# Mutating an antibody Fv against a Cro/Cl family regulator

The surface covered by the antibody in this study was a patch of helices and connecting loops on a Cro/Cl family transcriptional regulator from Halieaceae. All structures and binding outcomes came from computation, and none was measured.

Target sequence, possibly a single domain of the protein: MSVDEVIRYFGNNASAAARALNTTPHNIYRWRREGQVPRGRQYELHLKTRGELQADGFDPDADYLAIGRTLAQ

Starting antibody Fv: VH: QVKLVQSGAEVKKPGASVKVSCKASGYTFTRHWVAWVRQAPGQGLEWIGEILAILDMTNYAQKFQGRATMTADTSTSTVYMELSSLRSEDTAVYYCARAGDGLLGDEVWGQGTTVTVSS VL: DIQMTQSPSSLSASVGDRVTITCQASQDISDNLNWYQQKPGKAPKLLIYYADDLLSGVPSRFSGSGSGTDYTFTISSLQPEDIATYYCQQDYSPTLTFGGGTKVEIK

Predicted starting complex, target first:
């Protein structure tokens, strides 16, 4: 998922997206500038949205281990 | 067409609770924060809190922590706001609202629910 | 919670006048500041988001400016239909807050 996809998913509002991710609007703008939603956040959103937002290059065999580590933190 | 339809007016005594409903239609309501805002007669707008159903998240203004409780029923596309330990200063019009997007101005407000608290 | 101090609480101006309303946040909100218009008996309406971005369909006589803790809302030429109460509102924090409002009247 791109940062712009996340913003659109939560109503085209960067502040609304920041609240949904329990982060700040500053971090949303930083991710947009850097070109990526952090991988842990991508997996979190993939699970919580039941795949409506998808982690980039999601591989069920490899990425379930990464998802397990993210949820444990 | 995007709509938020609220439950009807309530009259309550001090110490009681009130539960206001907000039924969403015309959009995927679970993806949007639904806020509750109140306005006492002749007074300004006061943000109570918001709920995001898809992530099971709520935020409450400090003033309403412990008194306000928001829930969502995804099967009926309905959000609820319950306010406990009512006082006369809780007399207000209570609005639910979905924030608009910055590109299309799709902000949506419910019609308001008048809650009157009197002894 | 971030406190929003809005000034003035009311004002009276003539049609065609420039109207200025200010809003001060208790901390830096990094332009996460919205302006709402509320006409009597109606729900509020968003006019400006992210300090200075007008929503589609909002007349160009409305503008926003500012940064950090200090923000300004301007009506360049007041019209009769602009009689309303105006509110700033921050959405930087998870706990959103409104300013106290500014009632604008025609004298």
């Amino acid at each position: 998922m791109s940062v712009d996809e996340v913003i659109r998913y939560f109503g085209n509002n960067a502040s609304a997206a920041a609240r949904a991710l329990n982060t700040t609007p500053h971090n949303i703008y930083r991710w947009r500038r850097e070109g990526q939603v952090p991988r842990g956040r991508q997996y979190e959103l993939h699970l919580k949205t039941r795949g409506e937002l998808q982690a980039d290059g999601f591989d069920p065999d490899a990425d379930y281990l990464a998802i397990g580590r993210t949820l444990a933190q | 067409q995007v709509k938020l339809v609220q439950s009807g007016a309530e009259v309550k005594k001090p110490g009681a609770s009130v539960k206001v409903s907000c039924k969403a239609s015309g959009y995927t309501f679970t993806r949007h924060w639904v806020a509750w805002v109140r306005q006492a007669p002749g007074q300004g707008l006061e943000w109570i809190g918001e709920i995001l159903a898809i992530l099971d998240m709520t935020n409450y203004a400090q003033k309403f922590q412990g008194r306000a409780t928001m829930t969502a029923d995804t099967s009926t596309s309905t959000v609820y706001m319950e306010l406990s330990s009512l006082r006369s200063e809780d007399t207000a019009v209570y609005y639910c609202a979905r924030a608009g997007d910055g590109l299309l101005g799709d902000e949506v407000w419910g019609q308001g629910t008048t809650v009157t608290v009197s002894s | 919670d971030i406190q929003m101090t809005q000034s003035p609480s009311s004002l009276s101006a003539s049609v065609g006048d420039r109207v200025t309303i200010t809003c001060q946040a208790s901390q830096d909100i990094s332009d996460n500041l919205n302006w709402y218009q509320q006409k009597p008996g109606k729900a509020p309406k968003l006019l400006i988001y992210y300090a200075d971005d007008l929503l589609s369909g909002v007349p160009s006589r409305f503008s926003g400016s500012g940064s950090g803790t200090d923000y300004t809302f301007t009506i360049s030429s007041l019209q009769p239909e602009d009689i309303a109460t105006y509110y700033c509102q921050q959405d930087y924090s998870p706990t959103l807050t409104f300013g106290g409002g500014t009632k604008v009247e025609i004298k």

Residues were numbered sequentially along each chain. Each design was built from, and compared with, the best one so far, called the template.

## Heavy-chain Arg31 to Gly, His32 to Ser and Glu50 to Tyr

With glycine in place of heavy-chain Arg31, serine in place of His32 and tyrosine in place of Glu50, the predicted outcome was a wash. Neither this design nor the starting antibody could be placed reliably on the target, so these changes in CDR-H1 and CDR-H2 had no contacts to interpret. The template was unchanged.

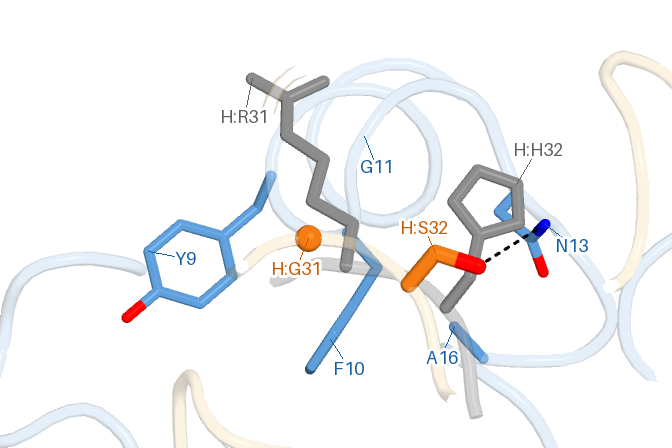
Heavy-chain Gly31 and Ser32 near target Tyr9, Phe10, Gly11, Asn13 and Ala16, with the old binder laid onto the new pose (old side chains gray, new ones orange, target blue). The close-ups each come from a single predicted structure, whose polar contacts are dashed; only those that persist from model to model count as bonds in the text.

## Heavy-chain Gly100 to Leu

With leucine in place of heavy-chain Gly100, modelled binding strengthened greatly. The antibody now adopted a well-defined position, with the backbone of this CDR-H3 residue hydrogen-bonded to target Asn13. Glycine could also make a backbone bond, so leucine may have helped by restricting a flexible loop. This design became the template.

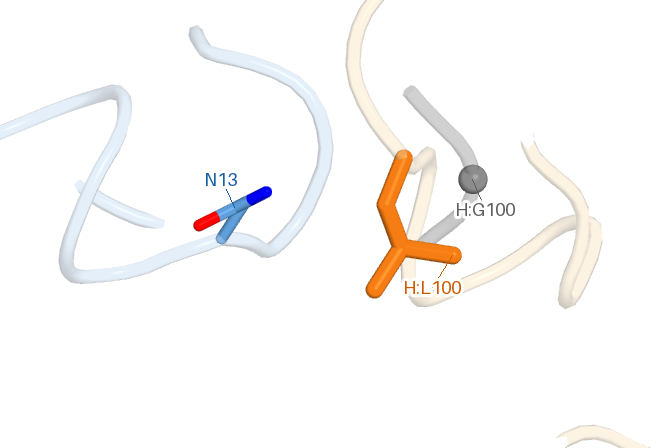
The heavy-chain Leu100 mutation beside target Asn13.

## Heavy-chain His32 to Tyr and Leu103 to Val

The design with tyrosine in place of heavy-chain His32 and valine in place of Leu103 was predicted to perform far worse than the template. His32 had rested against target Gly11, and Leu103 against target Asn12. With both changed, the antibody lost its defined position, though neither mutation could be blamed individually.

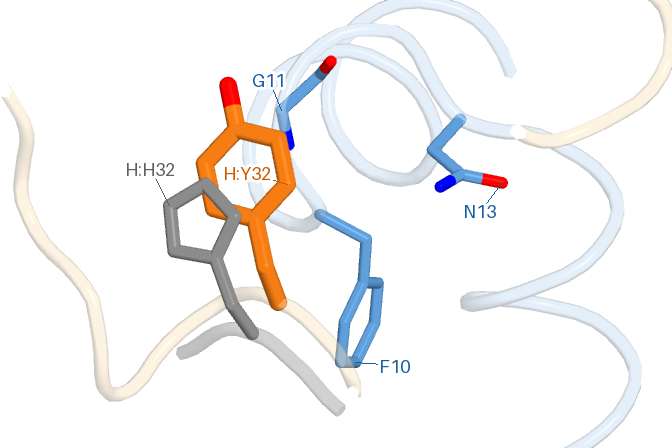
The heavy-chain Tyr32 mutation near target Phe10, Gly11 and Asn13.

## Heavy-chain Trp33 to Phe, Leu55 to Phe and Leu103 to Val

Given phenylalanine in place of both heavy-chain Trp33 and Leu55, and valine in place of Leu103, the antibody was expected to bind far less strongly. Phe33 still lay against target Ala16, Arg19 and Ala20 but lacked tryptophan's hydrogen bond to the Ala16 backbone. Val103 only grazed target Asn12, while Phe55 extended leucine's contacts to target Thr49. These mixed changes did not clearly account for so large a loss.

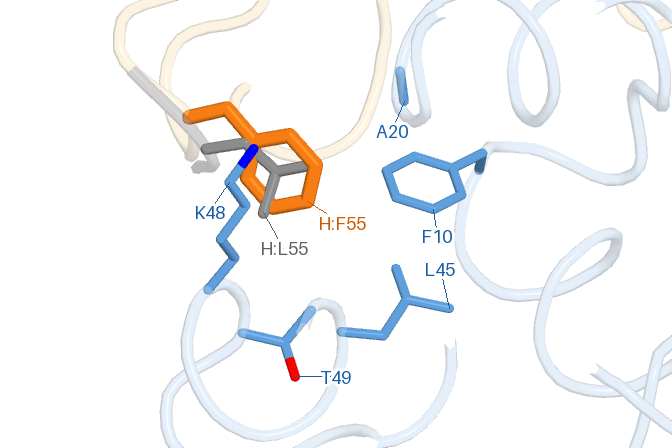
The heavy-chain Phe55 mutation among target Phe10, Ala20, Leu45, Lys48 and Thr49.

## Heavy-chain Ile54 to Val, Met57 to Gln and Gly102 to Val

Valine in place of heavy-chain Ile54, glutamine in place of Met57 and valine in place of Gly102 were together predicted to be favorable. Val54 stayed against target Tyr9. Gln57 kept methionine's contact with target Ala20, and its amide added hydrogen bonds to the target's Asn22 and Arg19 backbone.

In CDR-H3, the backbone bond from position 102 moved from target Gly11 to Asn12, against which Val102 and heavy-chain Asp101 now packed. Light-chain Asp91 lost a hydrogen bond to target Ser15. The added bonds and packing plausibly outweighed that loss, and all three mutations entered the template.

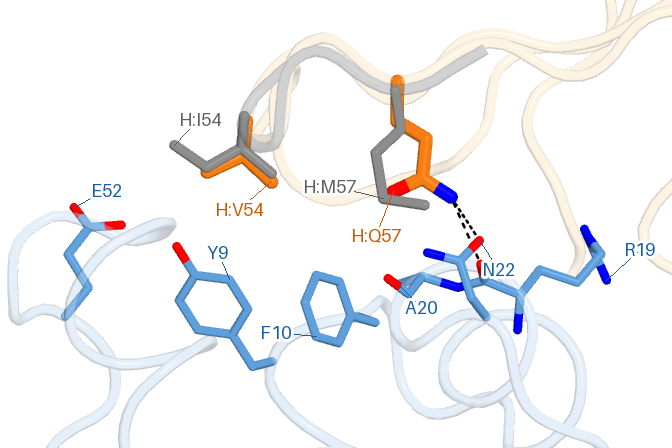
The heavy-chain Val54 and Gln57 mutations with target Tyr9, Phe10, Arg19, Ala20, Asn22 and Glu52.

## Heavy-chain Trp33 to Phe

For phenylalanine in place of heavy-chain Trp33 alone, the computed outcome was essentially a tie. The hydrogen bond to the backbone of target Ala16 disappeared, but the ring still covered Ala16, Arg19 and Ala20. Packing therefore seemed to matter more here than the bond. The template kept tryptophan.

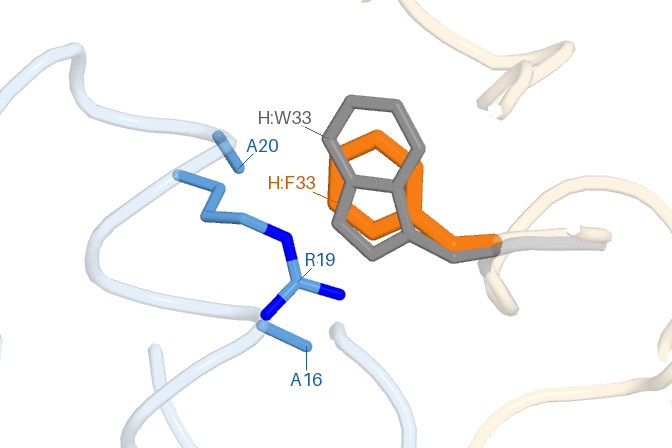
The heavy-chain Phe33 mutation against target Ala16, Arg19 and Ala20.

## Heavy-chain Arg31 to Met and light-chain Leu96 to Arg

With methionine in place of heavy-chain Arg31 and arginine in place of light-chain Leu96, predicted binding weakened sharply. No reliable arrangement of the complex remained. Arg31 had touched target Tyr9 and formed a salt bridge with Glu52, while Leu96 had rested on target Arg19. Either the lost bridge or repulsion between the new arginine and Arg19 could have contributed.

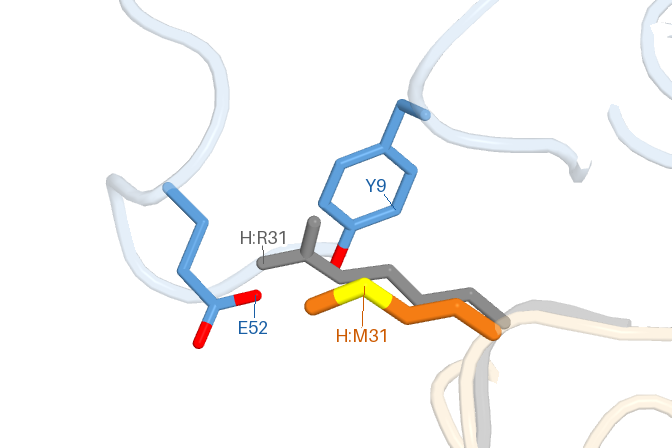
The heavy-chain Met31 mutation near target Tyr9 and Glu52.

## Light-chain Asn32 to Arg

The design with arginine in place of light-chain Asn32 fared far worse than the template in the predictions. This CDR-L1 position kept its contact with target Pro25 and gained a hydrogen bond to target Ser15. Light-chain Asp91 meanwhile switched from bonding Ser15 through its backbone to using its side chain. The long, charged arginine may have disturbed the local fit, but the contacts explained little of the drop.

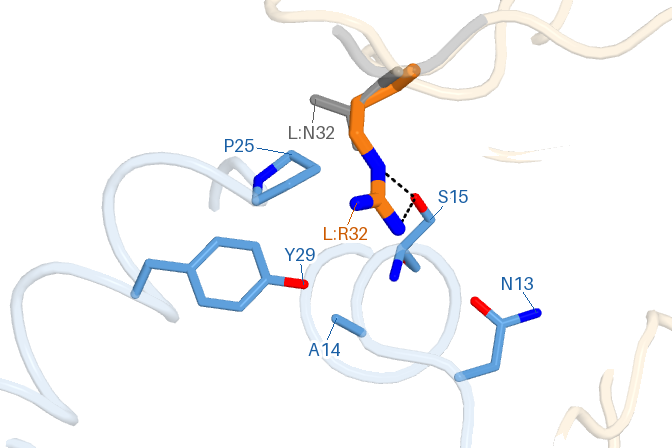
The light-chain Arg32 mutation near target Asn13, Ala14, Ser15, Pro25 and Tyr29.

## Light-chain Tyr92 to His

With histidine in place of light-chain Tyr92, the antibody was expected to bind less strongly. In CDR-L3, tyrosine had spanned target Thr24 and Pro25, whereas the smaller ring reached only Thr24. Aromatic rings pack well against proline, and losing that contact was a likely cost.

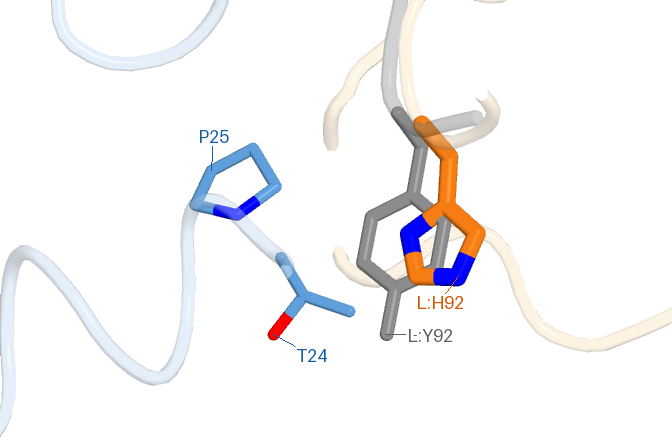
The light-chain His92 mutation beside target Thr24 and Pro25.

## Heavy-chain Trp33 to Ile and Val54 to Ile

Isoleucine in place of both heavy-chain Trp33 and Val54 was predicted to be unfavorable. Ile54 still touched target Tyr9, but Ile33 lost both the bond to target Ala16 and the contact with Ala20. Heavy-chain Arg31 gained a backbone bond to target Gly11, while packing thinned at target Gly11, Asn12 and Ser15. Since phenylalanine had been tolerated at position 33, the missing ring was a suspect, though Ile54 could not be excluded.

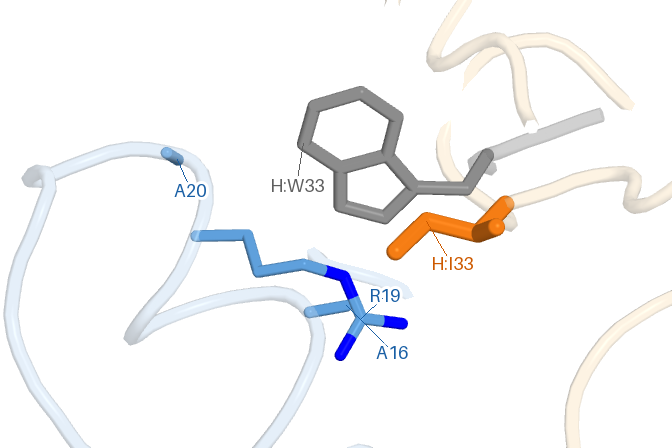
The heavy-chain Ile33 mutation with target Ala16, Arg19 and Ala20.

## Heavy-chain Val54 to Leu, Val102 to Ile and Leu103 to Val

For leucine in place of heavy-chain Val54, isoleucine in place of Val102 and valine in place of Leu103, the computed outcome was a loss. Leu54 stayed on target Tyr9 and Val103 on target Asn12. Ile102 kept the backbone bond to Asn12 but no longer packed against it, a possible cause that this design did not isolate.

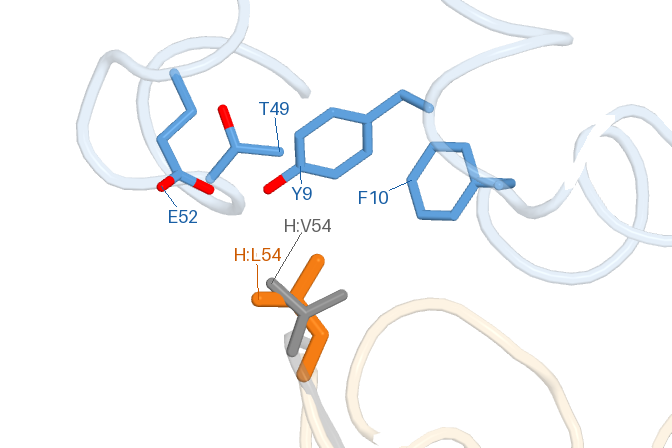
The heavy-chain Leu54 mutation near target Tyr9, Phe10, Thr49 and Glu52.

## Heavy-chain Leu100 to Gln, light-chain Asp91 to Glu and Tyr92 to Phe

With glutamine in place of heavy-chain Leu100, glutamate in place of light-chain Asp91 and phenylalanine in place of light-chain Tyr92, modelled binding weakened. Gln100 and Phe92 preserved their predecessors' contacts. Glu91 reached further, forming a hydrogen bond to target Asn13 and a salt bridge with target Arg19, but gave up the backbone bond to target Ser15. The new polar contacts evidently did not offset the combined costs.

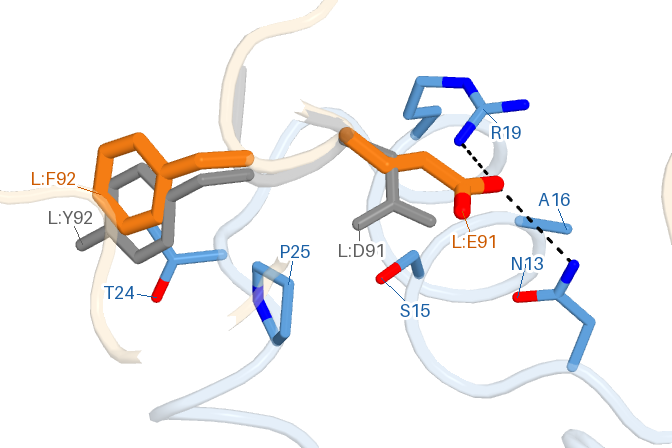
The light-chain Glu91 and Phe92 mutations with target Asn13, Ser15, Ala16, Arg19, Thr24 and Pro25.

## Light-chain Asp91 to Tyr

The design with tyrosine in place of light-chain Asp91 was predicted to perform worse than the template. The ring touched target Ser15, but the backbone bond to that residue was gone. Its loss with both glutamate and tyrosine suggested that the shorter aspartate let CDR-L3 sit better.

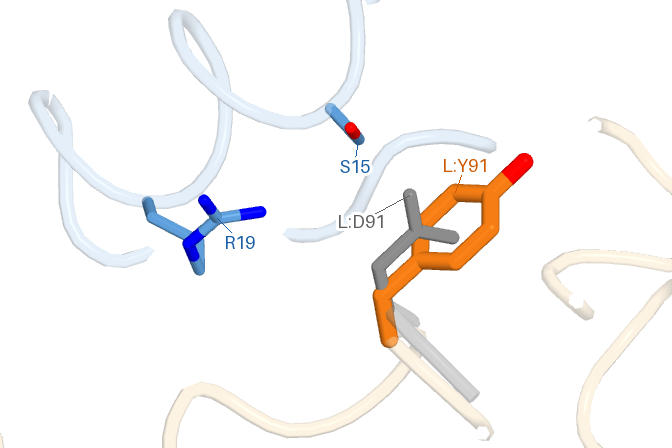
The light-chain Tyr91 mutation near target Ser15 and Arg19.

## Heavy-chain Arg31 to Tyr

With tyrosine in place of heavy-chain Arg31, the antibody was expected to bind about as strongly. Tyrosine kept the contact with target Tyr9 and replaced the salt bridge to target Glu52 with packing and a hydrogen bond, while heavy-chain Leu55 slipped off target Ala20. A neutral hydrogen-bond donor apparently served as well as a charge. The template kept arginine.

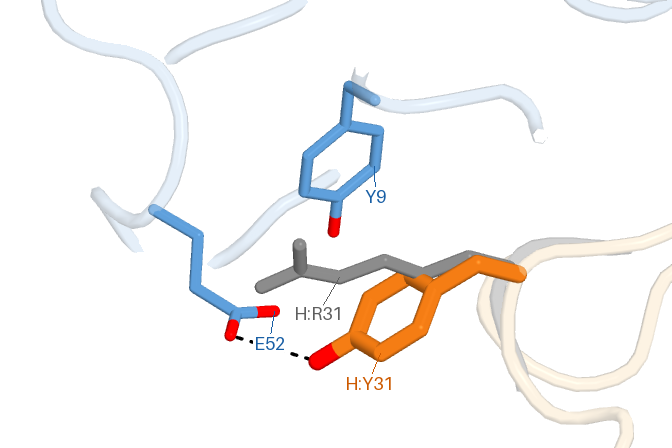
The heavy-chain Tyr31 mutation beside target Tyr9 and Glu52.

## Light-chain Leu96 to Glu

Glutamate in place of light-chain Leu96 was computed to be unfavorable. It exchanged leucine's packing against target Arg19 for a salt bridge. Arginine has a hydrocarbon stem as well as a charged tip, and covering it may have been worth more than an ion pair that required glutamate to shed water.

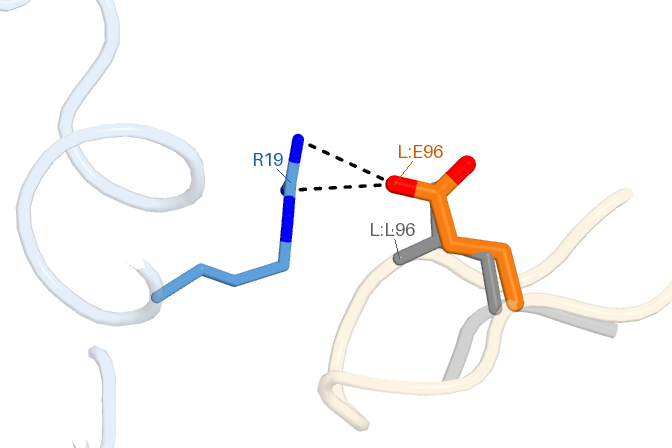
The light-chain Glu96 mutation beside target Arg19.

## Heavy-chain Val54 to Trp

For tryptophan in place of heavy-chain Val54, the predicted outcome was a loss. A hydrogen bond to target Tyr9 replaced valine's packing, and heavy-chain Leu52 and Leu55 both lost contact with target Ala20. The bulky ring probably pushed CDR-H2 away from this nonpolar patch.

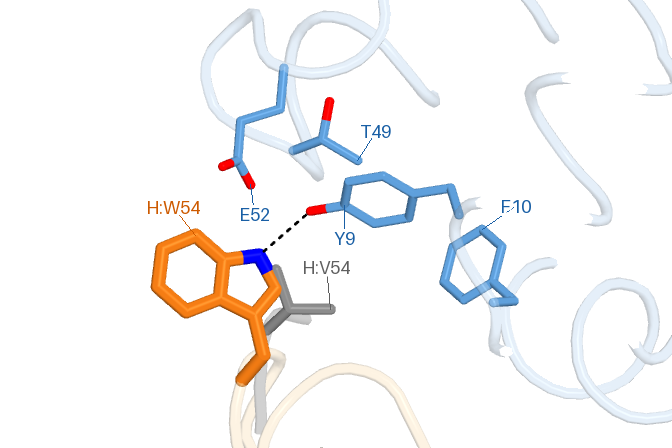
The heavy-chain Trp54 mutation near target Tyr9, Phe10, Thr49 and Glu52.

## Heavy-chain His32 to Tyr and Leu55 to Phe

With tyrosine in place of heavy-chain His32 and phenylalanine in place of Leu55, modelled binding strengthened. Tyr32 stayed against target Gly11. Phe55 retained leucine's contacts with target Phe10, Ala20 and Lys48 and added Thr49, perhaps filling that site more fully. The credit could not be divided, and both mutations entered the template. Each had earlier appeared in a much poorer design, with different partners and a different template.

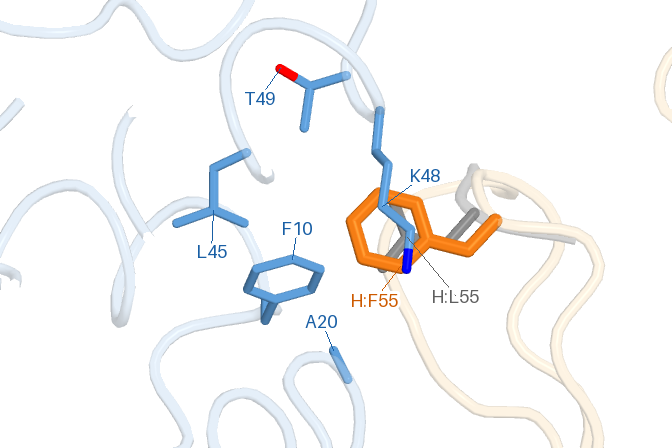
The heavy-chain Phe55 mutation among target Phe10, Ala20, Leu45, Lys48 and Thr49.

## Heavy-chain Trp33 to Phe, Leu103 to Val and Glu107 to Met

The design with phenylalanine in place of heavy-chain Trp33, valine in place of Leu103 and methionine in place of Glu107 was predicted to perform on par with the template. Phe33 again kept its packing without the hydrogen bond, and Val103 still touched target Asn12. Neither residue at position 107 made a lasting contact, and heavy-chain Gln57 lost its bond to target Asn22. Val103 was thus tolerable in this setting, but the template was retained.

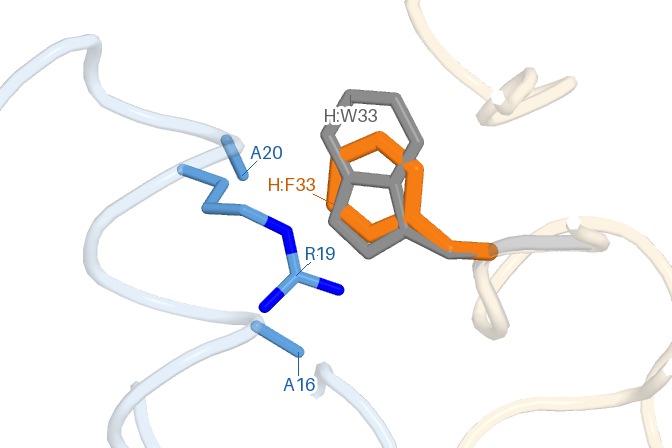
The heavy-chain Phe33 mutation against target Ala16, Arg19 and Ala20.

## The resulting antibody

The best design carried heavy-chain Tyr32, Val54, Phe55, Gln57, Leu100 and Val102, with the light chain unchanged. It was predicted to bind far better than the starting antibody, through a confidently modelled interface.

Final sequence: VH: QVKLVQSGAEVKKPGASVKVSCKASGYTFTRYWVAWVRQAPGQGLEWIGEILAVFDQTNYAQKFQGRATMTADTSTSTVYMELSSLRSEDTAVYYCARALDVLLGDEVWGQGTTVTVSS VL: DIQMTQSPSSLSASVGDRVTITCQASQDISDNLNWYQQKPGKAPKLLIYYADDLLSGVPSRFSGSGSGTDYTFTISSLQPEDIATYYCQQDYSPTLTFGGGTKVEIK

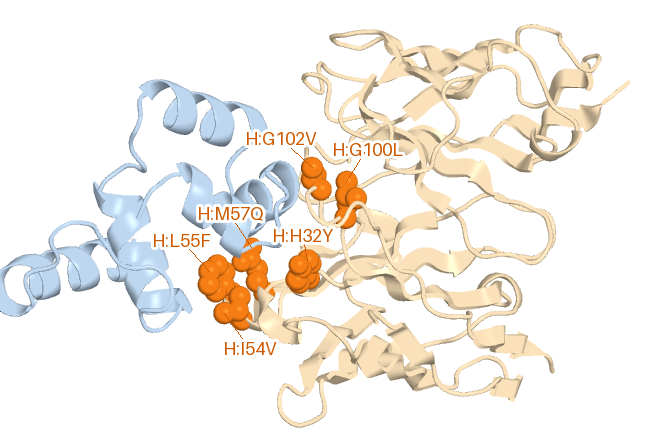
The final complex, with the target pale blue, the binder pale orange and side chains that differ from the start as orange spheres.

## What the target asked of a binder

At the target's Gly11–Asn13 loop, the predictions favored a CDR-H3 that combined backbone hydrogen bonds with close packing. Leucine in place of heavy-chain Gly100 gave the clearest single gain, and Asp101, Val102 and Leu103 gathered around target Asn12.

On the helices, they favored an aromatic ring at heavy-chain position 33, over target Ala16, Arg19 and Ala20, and nonpolar residues at 52 and 55, against target Phe10 and Ala20. Position 54 suited a small side chain, while position 31 accepted arginine or tyrosine as a partner for target Glu52. Target Arg19 was well served by a salt bridge from heavy-chain Glu50, a backbone bond with heavy-chain Gln57 and packing from light-chain Leu96. Elsewhere in the light chain, the predictions preferred Asp91 at target Ser15 and a ring at 92 large enough to reach target Pro25, while Tyr50 covered target Tyr29.

They disfavored tryptophan at heavy-chain 54, arginine at light-chain 32, longer side chains at light-chain 91 and a charge at light-chain 96. A new hydrogen bond or salt bridge repeatedly failed to improve predicted binding when it came at the expense of existing packing or backbone bonds.